Engineer: The target is Thermomonospora cutinase: MRSRTSTLARLVATVTALTGAATGGLVALGAAPASAACSPVEVVAARGTFEPGRLGVIVGDPVFKALQGRFPKKKLSAHPVDYPADASPTSPRKGVQALVKHVTKQARACPKQKFVLVGYSQGAMVVTGALGGAVGGGTKLPKNTHAKIAAILLFGNPNRMAGKSGVAKKFAGRTLDICKKGDPVCGGGTNMAAHLAYRSDADRAARFAAEKIRKR

The starting minibinder is: MKVKDLLKMSQKEFKKFIEDNYDEFEAIQKEARQRVKDLSDEAEKTDGSEEASEKLWRAYNEVIFLKFAANAKSKKEFKDLKKAYKDSLK

Where do they meet?

Analyst: Binder helix 4 lies across a largely hydrophobic surface, with W57 against the target's P89 and P92, Y60 against its M125, P158 and M161, and F68 against its P184, V185 and M192. Binder helix 3 forms salt bridges with target K164. All structures and binding outcomes here are computed, not measured.

Engineer: Should I expect the binder mutations A43M, L56I, I64P and K90W to change binding?

Analyst: Yes, the prediction is far worse. P64 still touches target M161 and adds V185, but proline probably disrupts helix 4. Binder G48 also loses its backbone hydrogen bonds to the target. No single mutation can be blamed with certainty.

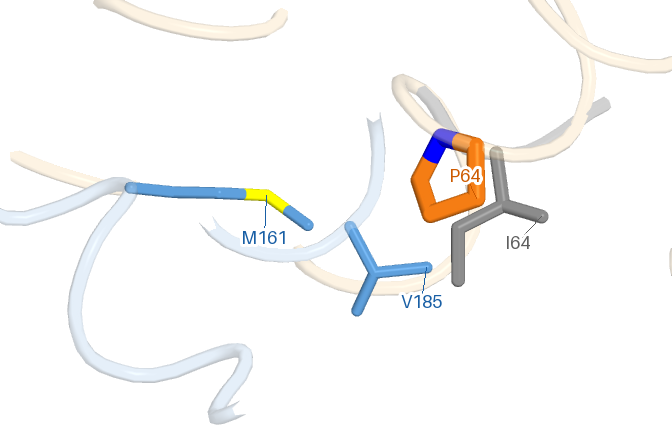
I64P beside target M161 and V185, with the old side chain gray, the new one orange and target residues blue. Only one of the repeated predictions is pictured each time, with dashes for its possible hydrogen bonds; a bond that most other predictions lack is treated as absent in the text.

Engineer: I'm curious whether V36I, E44D, G48Y and F68L hold the target more firmly than the baseline.

Analyst: No, far less firmly, as modelled. Y48 adds packing against target G133 and A134, but binder A43 and S53 lose their contacts with that alanine, and L68 misses target V185. Tyrosine may crowd the binder's loop.

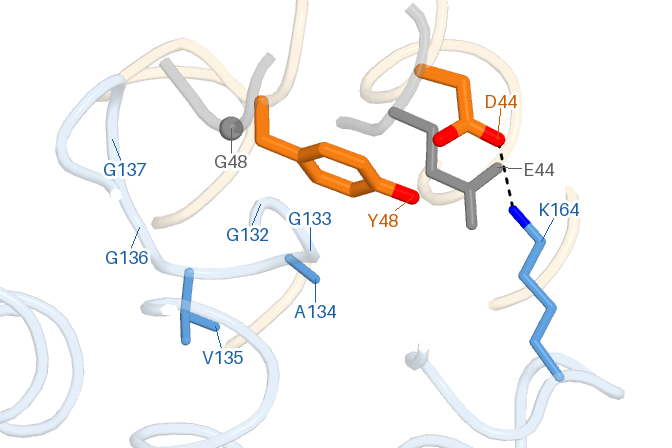
G48Y and E44D with target G132 through G137 and K164.

Engineer: Might S53N alone bind more poorly?

Analyst: Yes, much poorer binding is expected. Serine hydrogen-bonds to the target backbone at A134 and G137; asparagine keeps only the first bond, and nearby contacts loosen. A larger polar group seems to fit badly here.

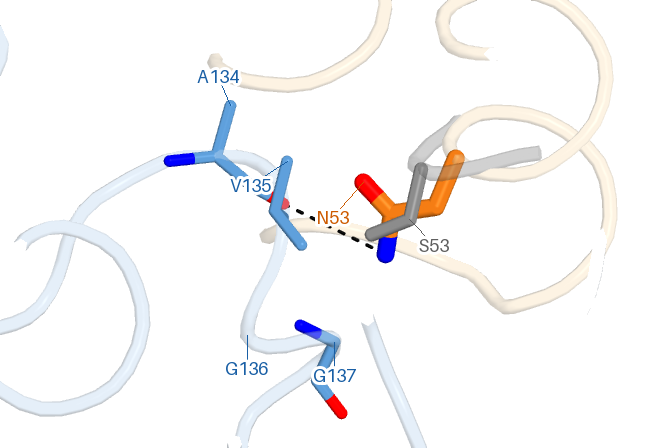
S53N with target A134 through G137.

Engineer: Should S53A, W57F, Y60F and F68A leave binding intact?

Analyst: Yes, predicted binding is about the same. Binder positions 53 and 57 give up their hydrogen bonds, but both phenylalanines preserve the hydrophobic packing. New contacts from binder I64, N71 and L81 may compensate.

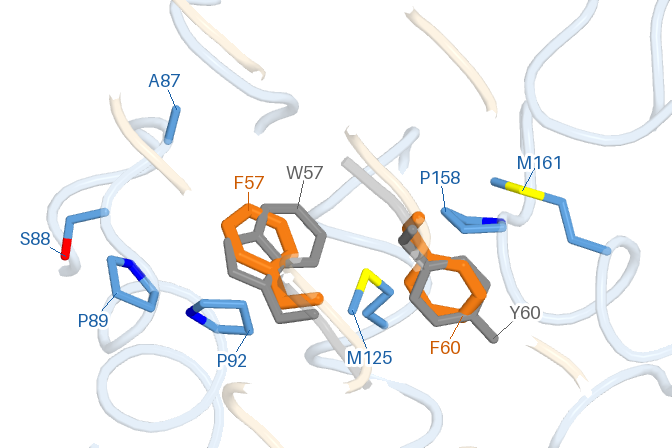
W57F and Y60F with target P89, P92, M125, P158 and M161.

Engineer: Does S88F give a firmer hold?

Analyst: No, a far weaker one is predicted. The phenylalanine rests against target A87, while binder W57 loses its hydrogen bonds to that loop's backbone. The added bulk may unsettle the tryptophan.

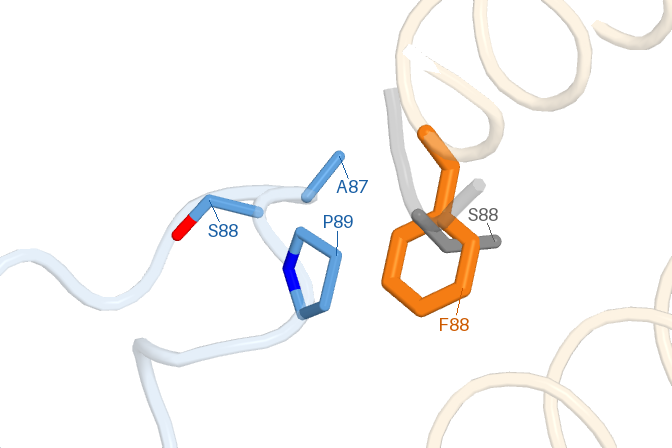
Binder mutation S88F with target A87, S88 and P89.

Engineer: Might F68A by itself bind more poorly?

Analyst: No, it is expected to bind better, and it becomes the baseline. Alanine lets go of target V185, but binder I64 picks that residue up, N71 hydrogen-bonds to target T190, and L81 reaches target M192. Removing the ring apparently lets its neighbors settle closer, a benefit its earlier companion mutations seem to cancel.

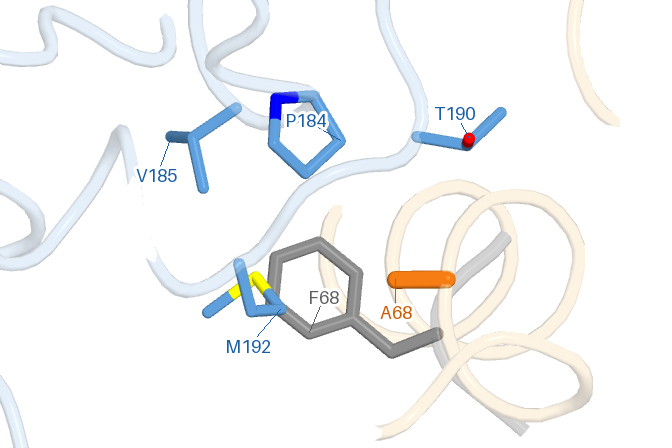
F68A with target P184, V185, T190 and M192.

Engineer: Should adding E50R, R58Q, I64V and D87L change binding?

Analyst: Little change is predicted, so the baseline stands. R50 replaces a salt bridge to target R93 with a like-charge pairing, while L87 gains hydrophobic contact with target F50. The effects may offset each other.

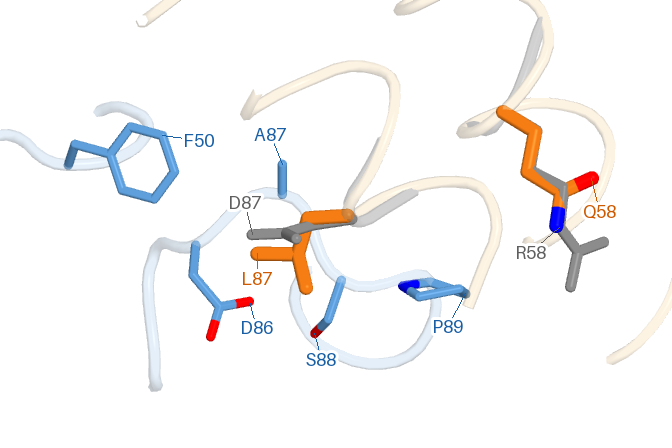
D87L and R58Q with target F50 and D86 through P89.

Engineer: Would A43V, D47G, W57Y and Y60M bind more firmly than the baseline?

Analyst: No, far less firmly in the prediction. G47 cannot keep the salt bridge to target K140, and binder D87 and S88 lose hold of target A87. Y57 and M60 retain most of the old packing, so the culprit is unclear.

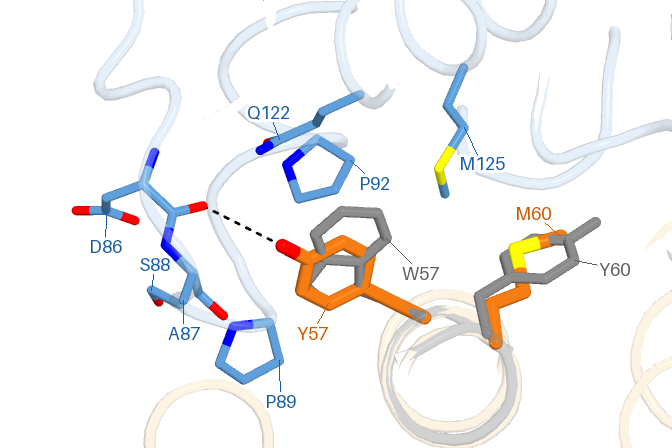
W57Y and Y60M with target D86 through P89, P92, Q122 and M125.

Engineer: Might I64V alone weaken binding?

Analyst: No, similar binding is expected. Valine covers target M161 and V185 as isoleucine does, so the extra carbon seems dispensable.

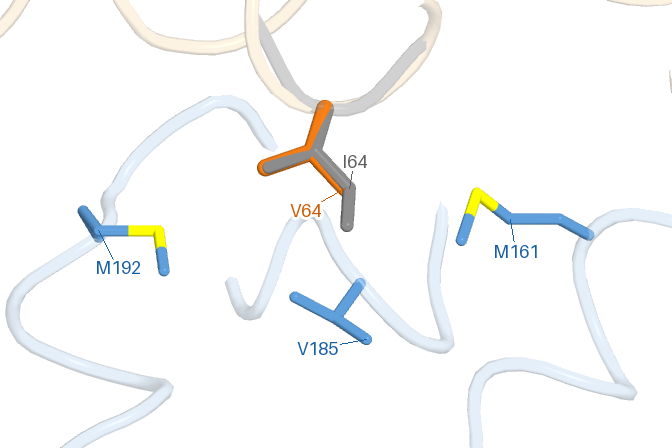
I64V with target M161, V185 and M192, the old binder laid onto the new pose.

Engineer: Should I expect E50D, Y60L, L81V and K90S to leave binding intact?

Analyst: Yes, roughly intact, as modelled. D50 keeps the salt bridge to target R93, though V81 only grazes target M192. L60 meets the same greasy patch as tyrosine, suggesting that no aromatic ring is needed.

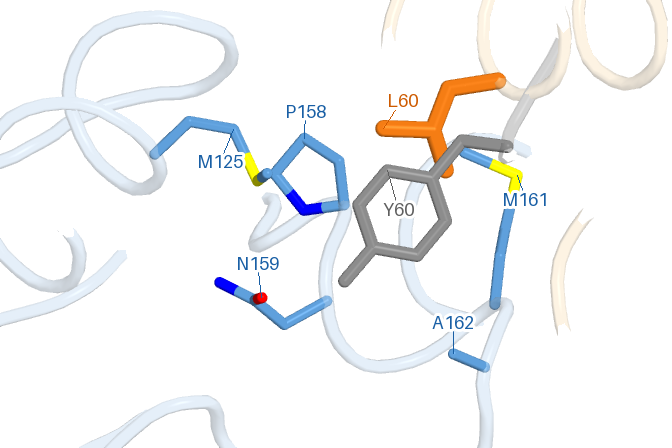
Y60L with target M125, P158 and M161.

Engineer: Do D47H, G48Q, E77L and K90Y tighten the hold?

Analyst: No, predicted binding is weaker. H47 gives up the salt bridge to target K140, and the backbone hydrogen bond at binder position 48 shifts from target G137 to G138. The altered loop is a plausible but unproven cause.

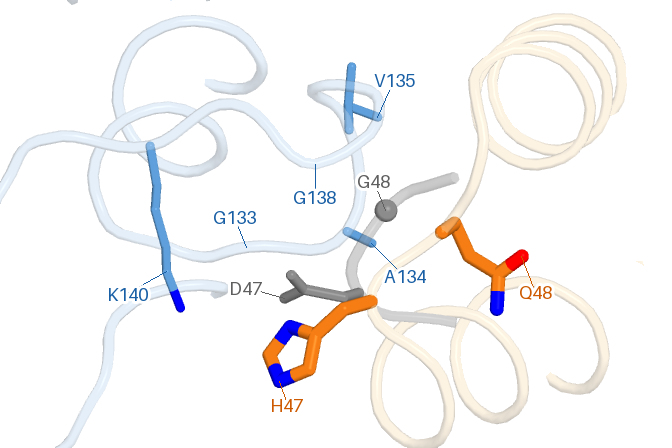
G48Q and D47H with target A134, G138 and K140.

Engineer: Might the design with S53V, Y60M, A84I and D87E bind more poorly?

Analyst: No, better binding is predicted, and all four join F68A in the baseline. I84 presses against target F50 and A87, which alanine hardly reaches. V53 stays against target V135 without serine's hydrogen bond, and M60 and E87 keep their partners. Better hydrophobic fit may explain the gain, though no mutation is isolated. Binder D47 loses its salt bridge here too, so that bridge appears inessential.

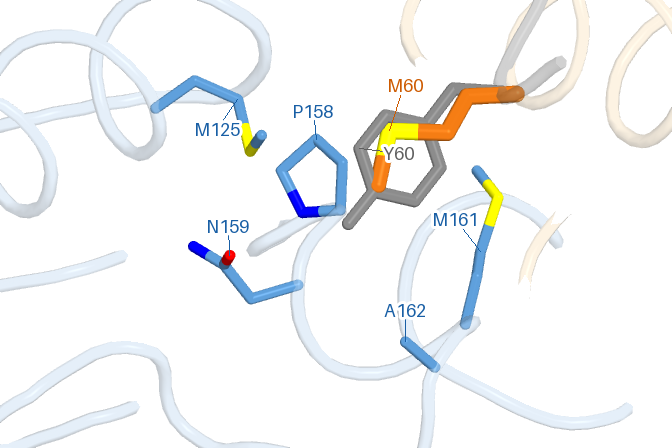
Y60M with target M125, P158 and M161.

Engineer: Should E44D change binding?

Analyst: It is predicted to leave it intact. The shorter acid still pairs with target K164, so length seems to matter little.

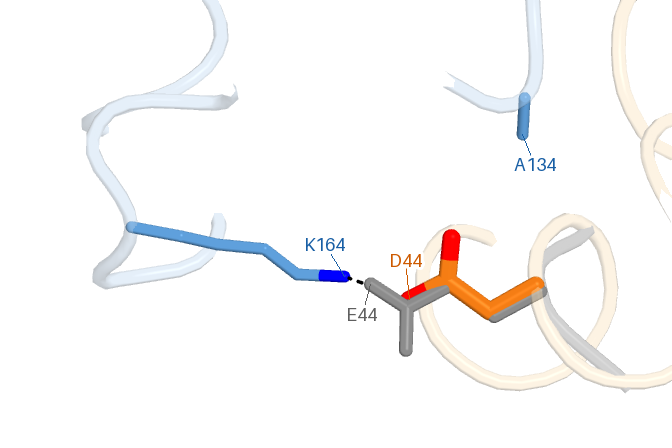
E44D with target A134 and K164.

Engineer: I'm curious whether W57Y alone holds the target more firmly.

Analyst: No, about as firmly, as computed. Tyrosine keeps a ring against target P89 and P92, and trades the hydrogen bond to target A87 for bonds to the D86 backbone and Q122. On this baseline, either aromatic serves.

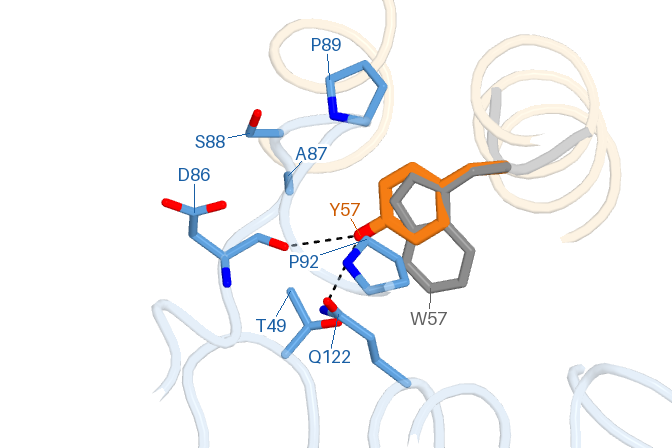
W57Y with target D86, A87, P89, P92 and Q122.

Engineer: Might A43I, E54K, W57A and K90V bind more poorly?

Analyst: Yes, far poorer binding is expected. A57 touches only target P89, losing P92, Q122 and the hydrogen bond to A87. The missing ring is a likely cause, although I43, now against target A134, could contribute.

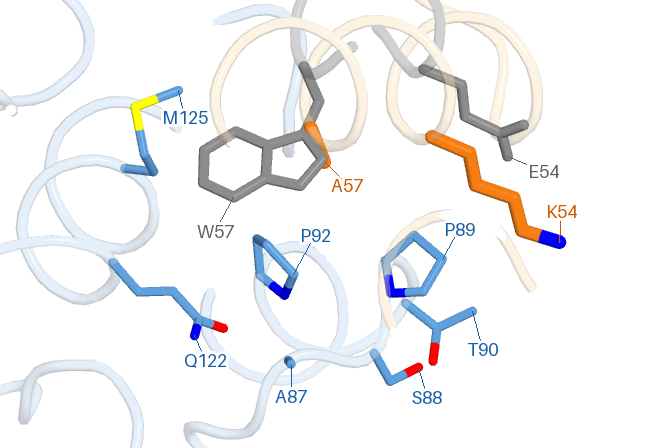
W57A and E54K with target A87, P89, T90, P92 and Q122.

Engineer: Should A43W, M60V, I64L and K90M leave binding intact, or change it?

Analyst: Change it, much for the worse, by prediction. V60 no longer reaches target M125 or P158, and L64 leaves target M161 and M192. W43 adds contacts around target A134, but the central hydrophobic patch looks underfilled, which may explain the loss.

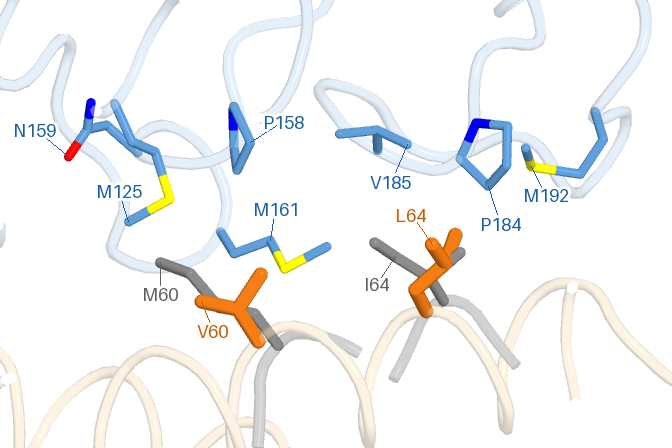
I64L and M60V with target M125, P158, M161, P184, V185 and M192.

Engineer: Does E54K alone bind more firmly than the baseline?

Analyst: No, about as firmly in the prediction. Lysine lies against target P89 as glutamate does, so charge seems unimportant here. That makes it an unlikely cause of the loss in the design containing W57A.

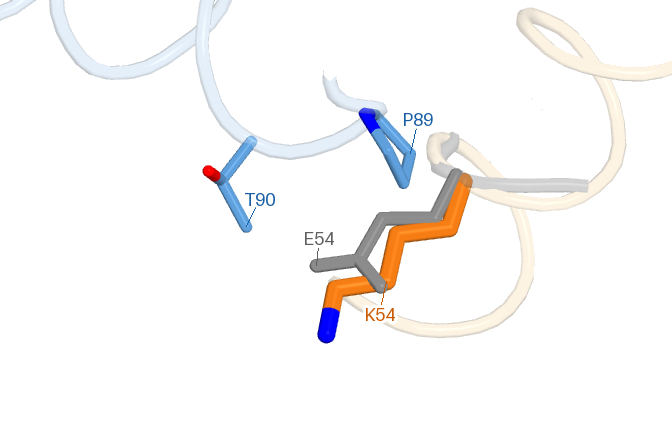
E54K with target P89 and T90.

Engineer: Which design is best overall?

Analyst: The one carrying S53V, Y60M, F68A, A84I and D87E. Its interface is confidently modelled, and it is predicted to bind far better than the start: MKVKDLLKMSQKEFKKFIEDNYDEFEAIQKEARQRVKDLSDEAEKTDGSEEAVEKLWRAMNEVIFLKAAANAKSKKEFKDLKKIYKESLK

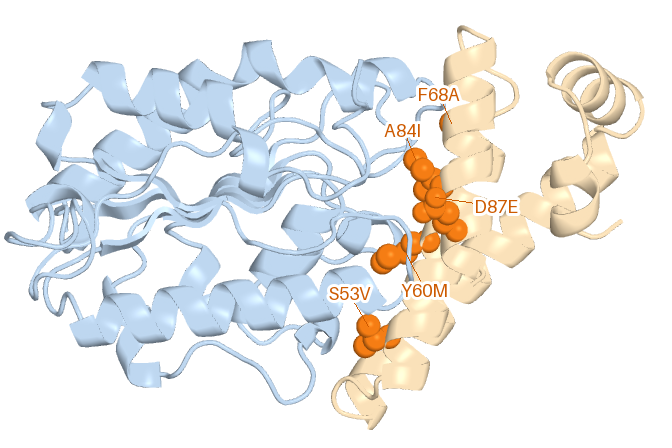
The final complex, with the target pale blue, the binder pale orange and side chains that differ from the start as orange spheres.

Engineer: What does this target want from a binder?

Analyst: The predictions favor a well-fitted hydrophobic face on helix 4. That means an aromatic at 57 against target P89 and P92, a side chain at 60 long enough to span target M125, P158 and M161, and isoleucine or valine at 64. Position 53 suits a compact residue, and alanine is preferred to phenylalanine at 68.

Around that core, the best design sets I84 against target F50, L81 against target M192, and acids at 41 and 44 against target K164. Its K67 and N71 hydrogen-bond to the target loop running from P184 to T190.

In the binder, the predictions argue most directly against asparagine at 53 and phenylalanine at 88. Proline at 64, alanine at 57, valine at 60, enlarging A43 and replacing G48 also look unfavorable, though that evidence comes only from combined mutations.